# Shaping a minibinder against a Bacillales periplasmic binding fold protein

The target is a Bacillales protein of the type 1 periplasmic binding fold superfamily, possibly a single domain of it.

Target sequence: MKHTWIISLTSLLFILTACAPEAEIGHIEEETEIFLFSEGGDASISLNALMNNQSERPSDELILHLEVNDEEARDLFSEPELLTESEDETFAIGGGERFMVSETYLLDEAPEDPETLSGVIDGVIINEDGEEVYRFTFDQVEEA

Starting minibinder, 73 residues: DITISIRKEDHSRRSKGSEAYKVIVKAPGLTLVFSAYFGDNIVASFIRHLLNLPARDVIDEEFADRVRKALKQ

Structure prediction before any mutation:
Amino acid sequence: MKHTWIISLTSLLFILTACAPEAEIGHIEEETEIFLFSEGGDASISLNALMNNQSERPSDELILHLEVNDEEARDLFSEPELLTESEDETFAIGGGERFMVSETYLLDEAPEDPETLSGVIDGVIINEDGEEVYRFTFDQVEEA
Amino acid sequence: DITISIRKEDHSRRSKGSEAYKVIVKAPGLTLVFSAYFGDNIVASFIRHLLNLPARDVIDEEFADRVRKALKQ
Repeated sequence: MKHTWIISLTSLLFILTACAPEAEIGHIEEETEIFLFSEGGDASISLNALMNNQSERPSDELILHLEVNDEEARDLFSEPELLTESEDETFAIGGGERFMVSETYLLDEAPEDPETLSGVIDGVIINEDGEEVYRFTFDQVEEA
Repeated sequence: DITISIRKEDHSRRSKGSEAYKVIVKAPGLTLVFSAYFGDNIVASFIRHLLNLPARDVIDEEFADRVRKALKQ
């Protein structure tokens, strides 16, 4: 009789723990930037995204998707789409942890003014079901 | 408690003629993943990028030397 009560209470406690808040995904703006390289007539950028999980629960598997929101900026890129490695290998961010991804893309030509790249690329974090979890913009541009 | 793994990737869905590398750095509370396509000039850009990463509390001279050594082989 007493053990049945204890087992039931323990089970209820596990249920309450399982109902903890979902992972809360964000980014760190100061470490999220476009890094422009120019060398020997070639140009490339690295898109650095420092993401974090502000909750204590590990996240679901995530994909970082990149969207170019400016037609003129789109024409600078050698590739039609800015695919990320997370399209093939998803990632998860542990509770309270940070996760940085850096993706590099070739440009057909260096922009006249690197600051024109500010704000033209969005980072969209989606889960494996295709649902948007978080969205940010690459506002900071640095040159090599 | 800092681990570094470097994996050469054999796909080319991005840059033409480039070799791709994925560098995974795991440190307490932080995972860094760097993916780049490397041609002749892109190898130099990758090394420069790695050394200029903003998470400097994980990247020091010893780490940079380990990566440079690994990339020379």

The site centers on the target strand from Arg98 to Ser102, which pairs with the binder's third strand through backbone hydrogen bonds. Acidic target residues, including Glu85 and Glu89, face basic binder side chains, while target Phe35 and Phe37 meet the binder's first helix.

All structures here come from a model, and all binding effects are predicted from those structures, not measured. Each mutant carries substitutions in the binder and is compared with the template, the best design so far.

## The paired strand and its neighbors

Problem: Binder Phe34, in the third strand, rests on target Ser102, and binder Leu53, in a loop, grazes target Met100. What does F34P+L53N do?

Solution: The pair is computed to be unfavorable, and the starting design stays the template. No reliable bound arrangement emerges. Proline lacks an amide hydrogen and may distort the pairing strand, though L53N could also contribute.

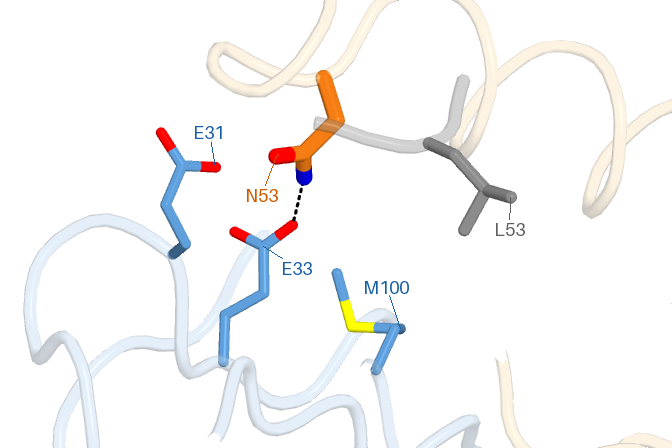
L53N beside target Glu31, Glu33 and Met100, with the old side chain gray, the new one orange and target residues blue. These views use one predicted model apiece and draw its polar contacts as dashes; the text goes by what most predictions agree on, which may be fewer bonds.

Problem: Binder Val33 lies against target Phe99 and shares backbone hydrogen bonds with target Met100 and Ser102. Binder Phe63, in the second helix, has no lasting target contact. How does V33I+F63Y fare?

Solution: This mutant is computed to be unfavorable and is dropped. Its placement is uncertain, so contacts cannot explain the loss. Isoleucine might fit poorly, or tyrosine might disturb the binder's fold.

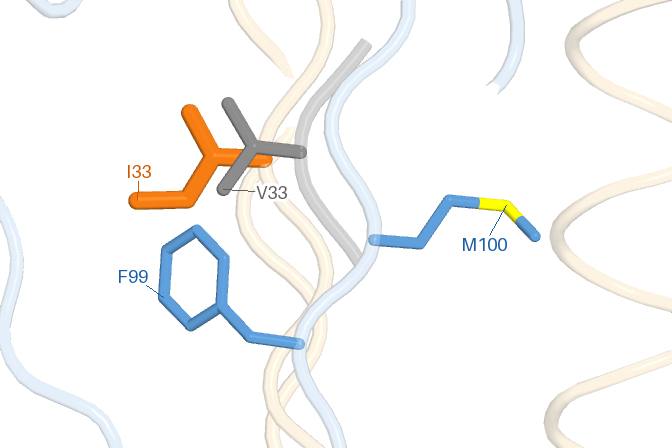
V33I with target Phe99 and Met100.

Problem: Binder Thr31 touches target Phe99 and pairs with the backbone of target Arg98 and Met100. Binder Arg48, in the first helix, skims target Phe37 and Ala144. What follows from T31I+R48W?

Solution: The change is computed to be unfavorable, and the template stands. The model cannot settle on a complex, leaving both the lost hydroxyl and the bulky tryptophan as possible causes.

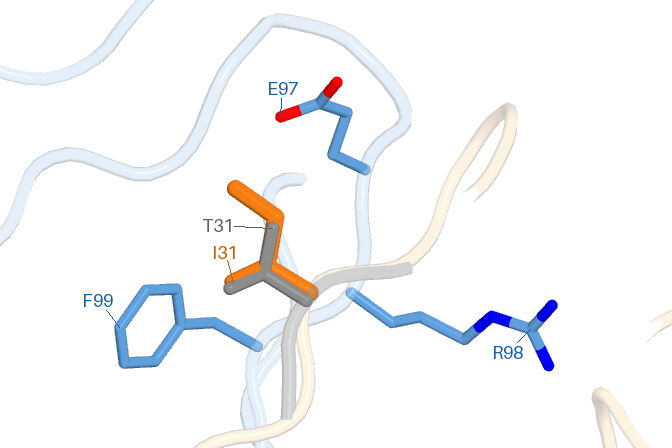
T31I near target Glu97, Arg98 and Phe99.

Problem: In the binder's first helix, Ala44 makes no regular target contact and Arg48 only brushes target Phe37 and Ala144. Does A44F+R48H matter?

Solution: It is computed to be about neutral and is not adopted. Binder Phe44 finds no steady partner and His48 just grazes target Phe37, suggesting that both positions are peripheral.

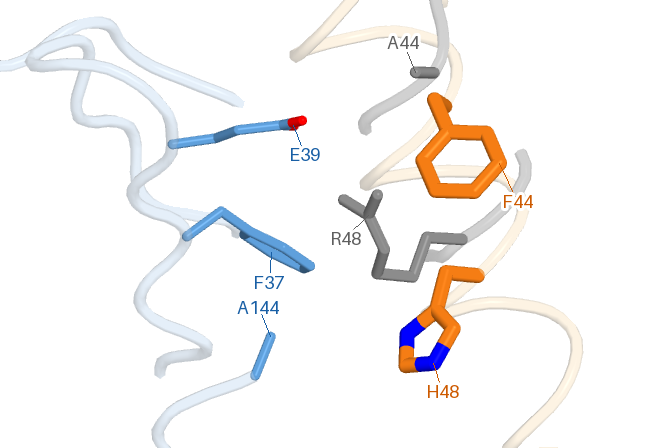
A44F+R48H with target Phe37, Glu39 and Ala144.

## The acidic patch and the strand edge

Problem: Binder loop residue Arg13 touches target Leu83, hydrogen-bonds to the Thr84 backbone and forms salt bridges with Glu85 and Asp88. Binder Lys22, in the second strand, meets target Glu85 and pairs with Glu89. What about R13A+K22E?

Solution: Together they are computed to be unfavorable and are discarded. No dependable pose results. Removing positive charges and adding a negative one plausibly creates repulsion at this acidic patch.

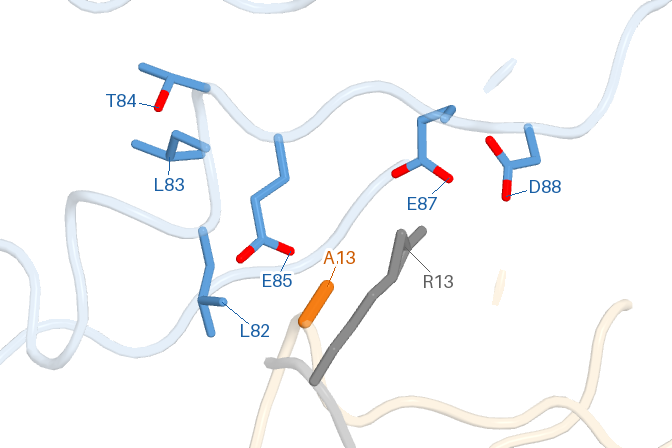
R13A beside target Leu83, Thr84, Glu85 and Asp88.

Problem: Binder Arg13 pairs with target Glu85 and Asp88. Its neighbor Arg14 bridges to target Glu85 and Glu103, touches Glu79 and Tyr105, and bonds to the Leu83 backbone. How does R13F+R14K compare?

Solution: The effect is computed to be roughly neutral, so the template is kept. Binder Phe13 rests on target Leu82, while Lys14 touches target Ser86 and retains the Glu103 salt bridge. Neither arginine appears indispensable.

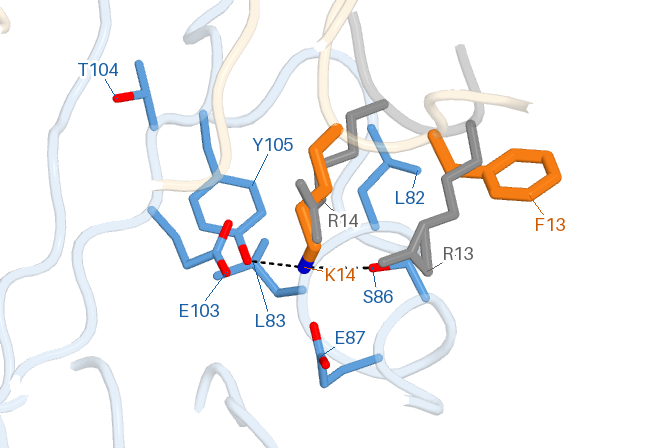
R13F+R14K with target Leu82, Ser86 and Glu103.

Problem: Binder Lys22 pairs with target Glu89. Binder His49, in the first helix, contacts target Phe37 and hydrogen-bonds to Asn48 and Ser102. What comes of K22H+H49M?

Solution: The mutant is computed to be unfavorable and is set aside. It cannot be placed with confidence. Histidine is mostly uncharged and methionine cannot replace the ring's hydrogen bonds, so either substitution may cost polar contacts.

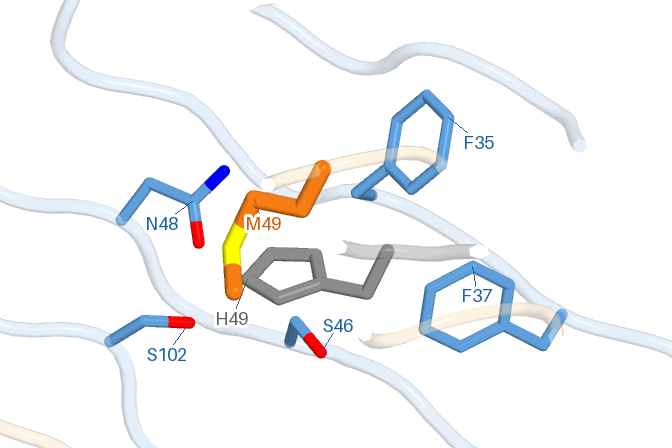
H49M laid onto the earlier design's pose, near target Phe37, Asn48 and Ser102.

Problem: In the binder's third strand, Leu30 leans on target Arg98 and Thr31 on target Phe99. What is the effect of L30E+T31S?

Solution: It is computed to be unfavorable, leaving the template unchanged. Although glutamate could in principle pair with target Arg98, no convincing complex forms. Both new residues favor strands less and offer less nonpolar surface, which may loosen the pairing.

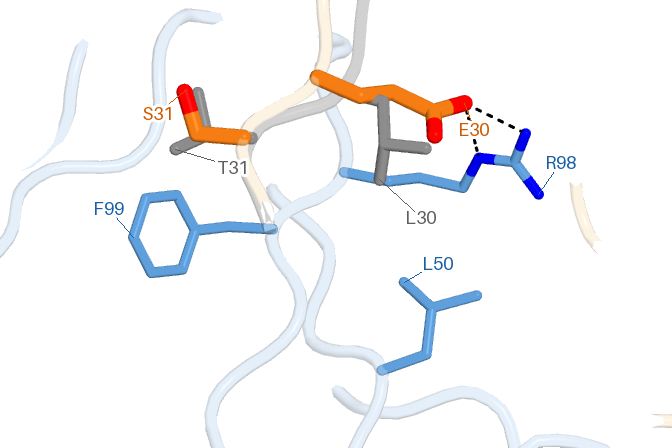
L30E+T31S with target Leu50, Arg98 and Phe99.

Problem: Binder Leu30 and Phe34 sit against target Arg98 and Ser102, respectively. Where does L30I+F34W lead?

Solution: The outcome is computed to be about neutral, and neither substitution is kept. Both contacts persist and binder Trp34 adds a hydrogen bond to target Ser102, but the binder shifts and its Pro54 leaves target Met100. Gain and loss may cancel.

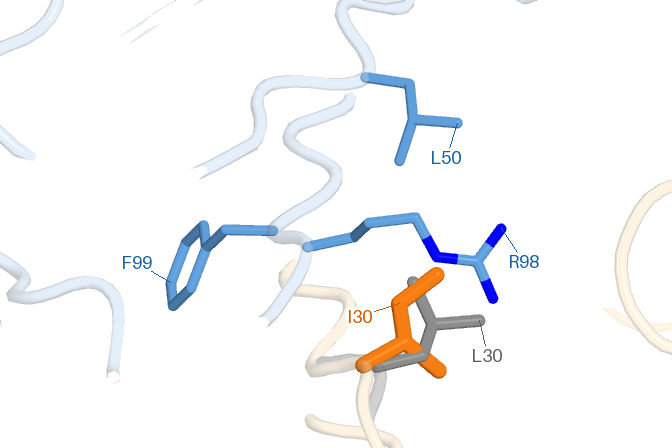
L30I near target Leu50, Arg98 and Phe99.

Problem: Binder Arg13 engages target Glu85 and Asp88, while binder Leu32 covers target Met100. What happens with R13Y+L32H?

Solution: This pair is computed to be essentially neutral, and the template remains. In a shifted pose, binder His32 contacts target Met100 and Val101 and hydrogen-bonds to Ser102. That may offset losses in the binder's loop, where Tyr13 only skims the target and Arg14 loses its bonds to target Leu83 and Glu85.

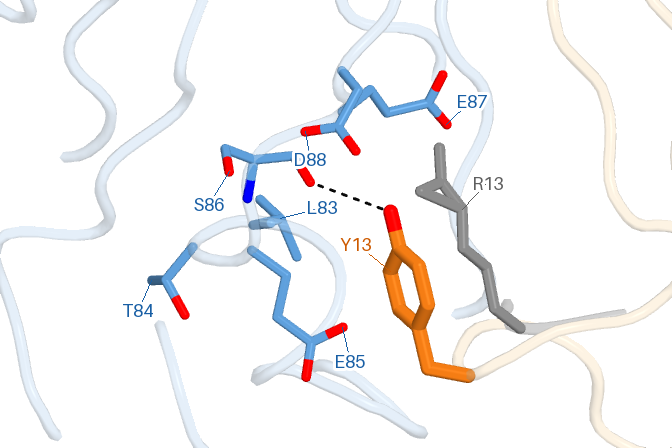
R13Y along the target stretch from Leu83 to Asp88.

## The strand center and the first helix

Problem: Binder Leu32 touches target Met100, and Phe46, in the binder's first helix, has no consistent target contact. What does L32I+F46L bring?

Solution: The mutant is computed to be favorable and becomes the template. Binder Ile32 still touches target Met100, Leu46 has no steady partner, and binder Glu9 now rests against target Glu85. These contacts do not readily explain the gain; isoleucine's strand preference or altered internal packing might.

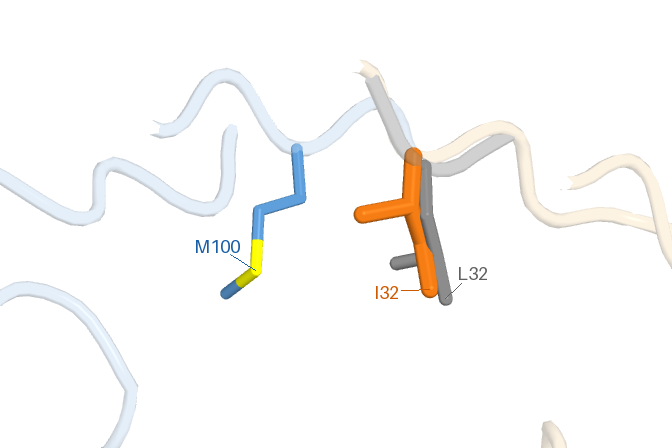
L32I against target Met100.

Problem: Binder Val33 contacts target Phe99 from the paired strand, and binder Asn52 meets target Phe35 from the first helix. How does V33M+N52R turn out?

Solution: It is computed to be strongly favorable, and both substitutions join the template. Binder Met33 keeps the backbone bonds and the Phe99 contact while also reaching target Glu89. Binder Arg52 lies across target Phe35 and Phe37 and forms a salt bridge with Glu39, and binder Pro54 gains target Asn48. Longer reach probably helps, though the credit cannot be divided.

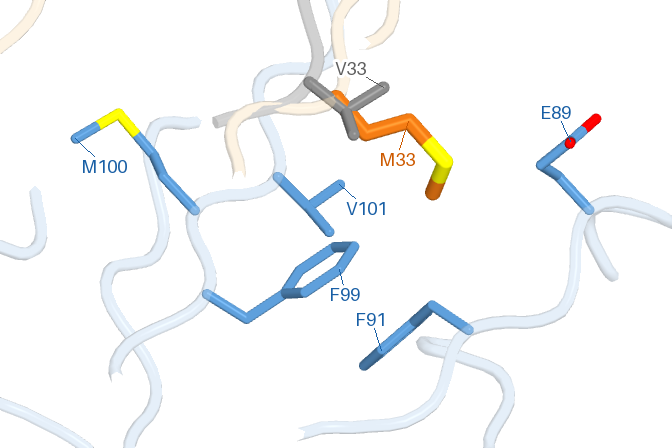
V33M among target Glu89, Phe91 and Phe99.

Problem: Binder Arg7, in the first strand, forms a salt bridge with target Glu89, and binder Met33 touches target Glu89 and Phe99. What results from R7A+M33I?

Solution: The pair is computed to be strongly unfavorable and is rejected. Binder Ile33 preserves the backbone pairing and the Phe99 contact, but neither it nor Ala7 holds target Glu89, which likely accounts for the decline.

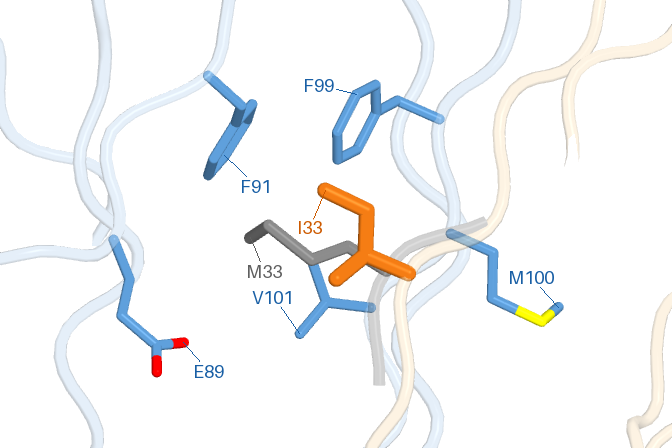
M33I with target Glu89, Phe91 and Phe99.

Problem: In this template, binder loop residue Asn41 has no stable target contact, and His49 only brushes target Ser102 and Thr104. What does N41R+H49N change?

Solution: The result is computed to be highly unfavorable, so the template holds. Binder Arg41 pairs with target Glu39 and Asn49 touches target Phe35. However, the binder moves, its Arg52 losing target Phe37 and its Pro54 losing target Glu31 and Glu33. The new contacts seem to displace more useful ones.

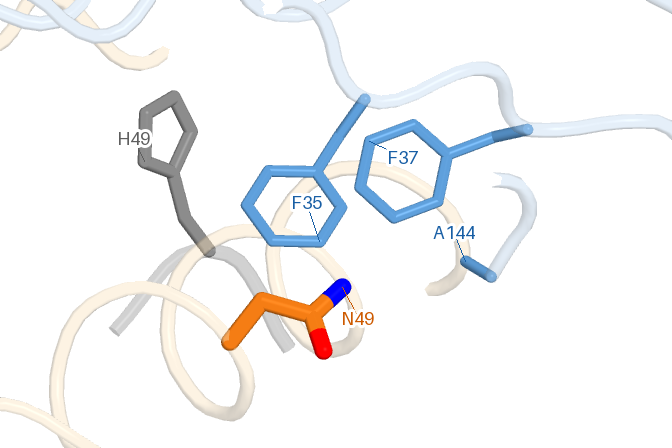
H49N near target Phe35, Phe37 and Ala144, with the old binder laid onto the new pose.

## The strand's far end and surrounding contacts

Problem: Binder Phe34 rests on target Ser102, while Ser35 now only grazes target Ser102 and Glu103. How does F34I+S35H do?

Solution: It is computed to be very unfavorable and is not retained. Binder Ile34 still meets target Ser102, and His35 hydrogen-bonds to target Ser102, Glu103 and Thr104. The shifted binder gains other contacts too, but its Arg52 leaves target Phe35 and Phe37, and its Leu53 leaves target Met100. That packing apparently outweighs the additions.

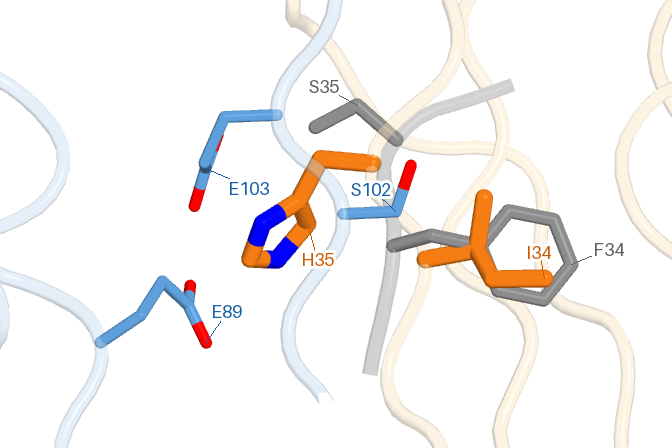
F34I+S35H beside target Glu89, Ser102 and Glu103.

Problem: Binder Met33 spans target Glu89 and Phe99, and His49 lightly touches target Ser102 and Thr104. What is predicted for M33I+H49N?

Solution: This mutant is computed to be strongly unfavorable and is dropped. Binder Ile33 falls short of target Glu89, Asn49 has no lasting partner, and binder Asp57 loses its salt bridge to target Arg98. Either substitution could be responsible.

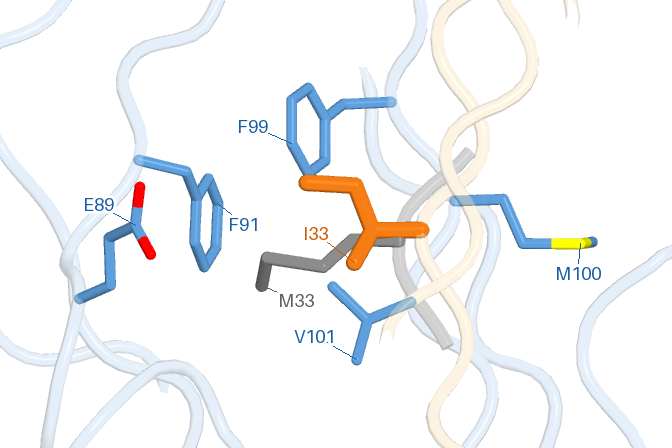
M33I near target Glu89, Phe99 and Met100.

Problem: Binder Ser35 skims target Ser102 and Glu103, as His49 does target Ser102 and Thr104. What does S35H+H49N yield?

Solution: The combination is computed to be highly unfavorable, and the template stays. Binder His35 hydrogen-bonds to target Glu103, but Asn49 is disengaged and binder Ala55 loses its backbone bond to target Glu31. Binder His49 may matter more than its faint contacts suggest.

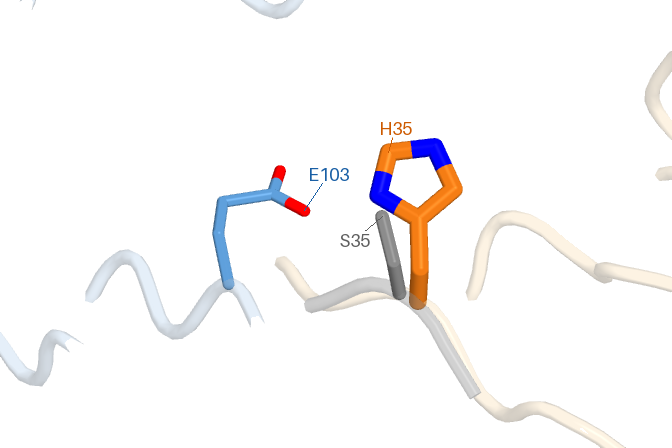
S35H next to target Glu103.

Problem: Binder loop residue His11 has no regular target contact, and Ser35 brushes target Ser102 and Glu103. How does H11R+S35H compare?

Solution: It is computed to be unfavorable and is not carried forward. Binder Arg11 finds no partner, His35 bonds to target Glu103, and binder Glu9 comes close to target Glu89. Repulsion between those acids may contribute.

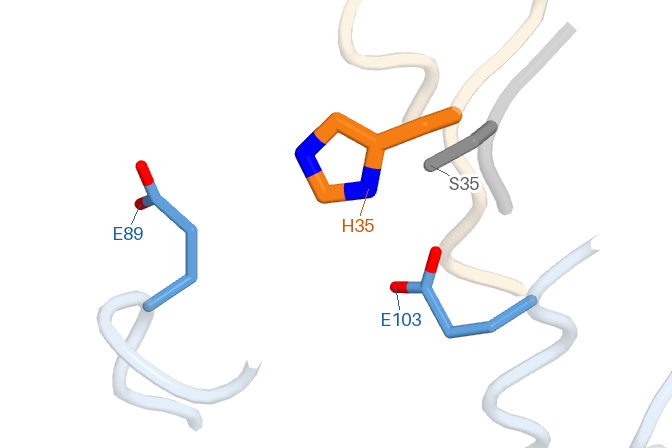
S35H with target Glu89 and Glu103.

## The whole interface

The best design carries L32I+V33M+F46L+N52R and is computed to be far more favorable than the start.

Final sequence: DITISIRKEDHSRRSKGSEAYKVIVKAPGLTIMFSAYFGDNIVASLIRHLLRLPARDVIDEEFADRVRKALKQ

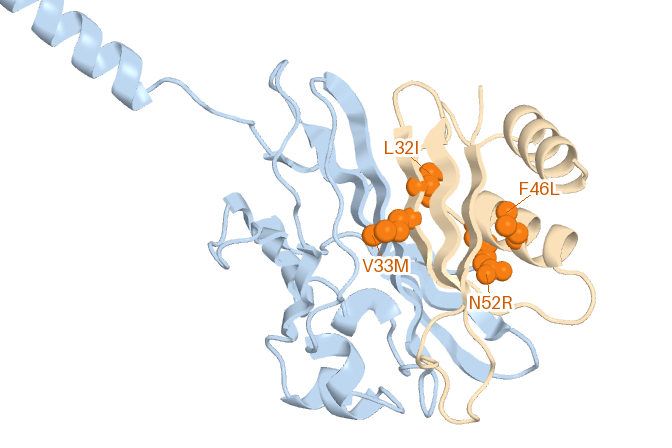
The final complex, with the target pale blue, the binder pale orange and side chains that differ from the start as orange spheres.

The predictions favor an intact binder strand whose Gly29, Thr31 and Met33 pair with the backbone of target Arg98, Met100 and Ser102. Nonpolar side chains suit binder positions 30, 32 and 34, and a long, flexible methionine at 33 reaches both target Phe99 and Glu89.

On one flank, they favor arginine at binder position 52, long enough to cover target Phe35 and Phe37 and charged to pair with Glu39. The following binder loop, Leu53 to Asp57, adds contacts with target Glu31, Arg98 and Met100. On the other flank, they favor basic residues at binder positions 7 and 22, facing target Glu87, Glu89 and Glu103, while position 13 tolerates aromatic rings.

The predictions argue against proline in the paired strand, glutamate at binder position 22 or 30, isoleucine at 33, histidine at 35, and replacing Thr31 or His49. Because substitutions always come in pairs here, each individual warning is an inference. More broadly, extra polar contacts are not predicted to pay when they come at the cost of binder Arg52's packing against the target's phenylalanines.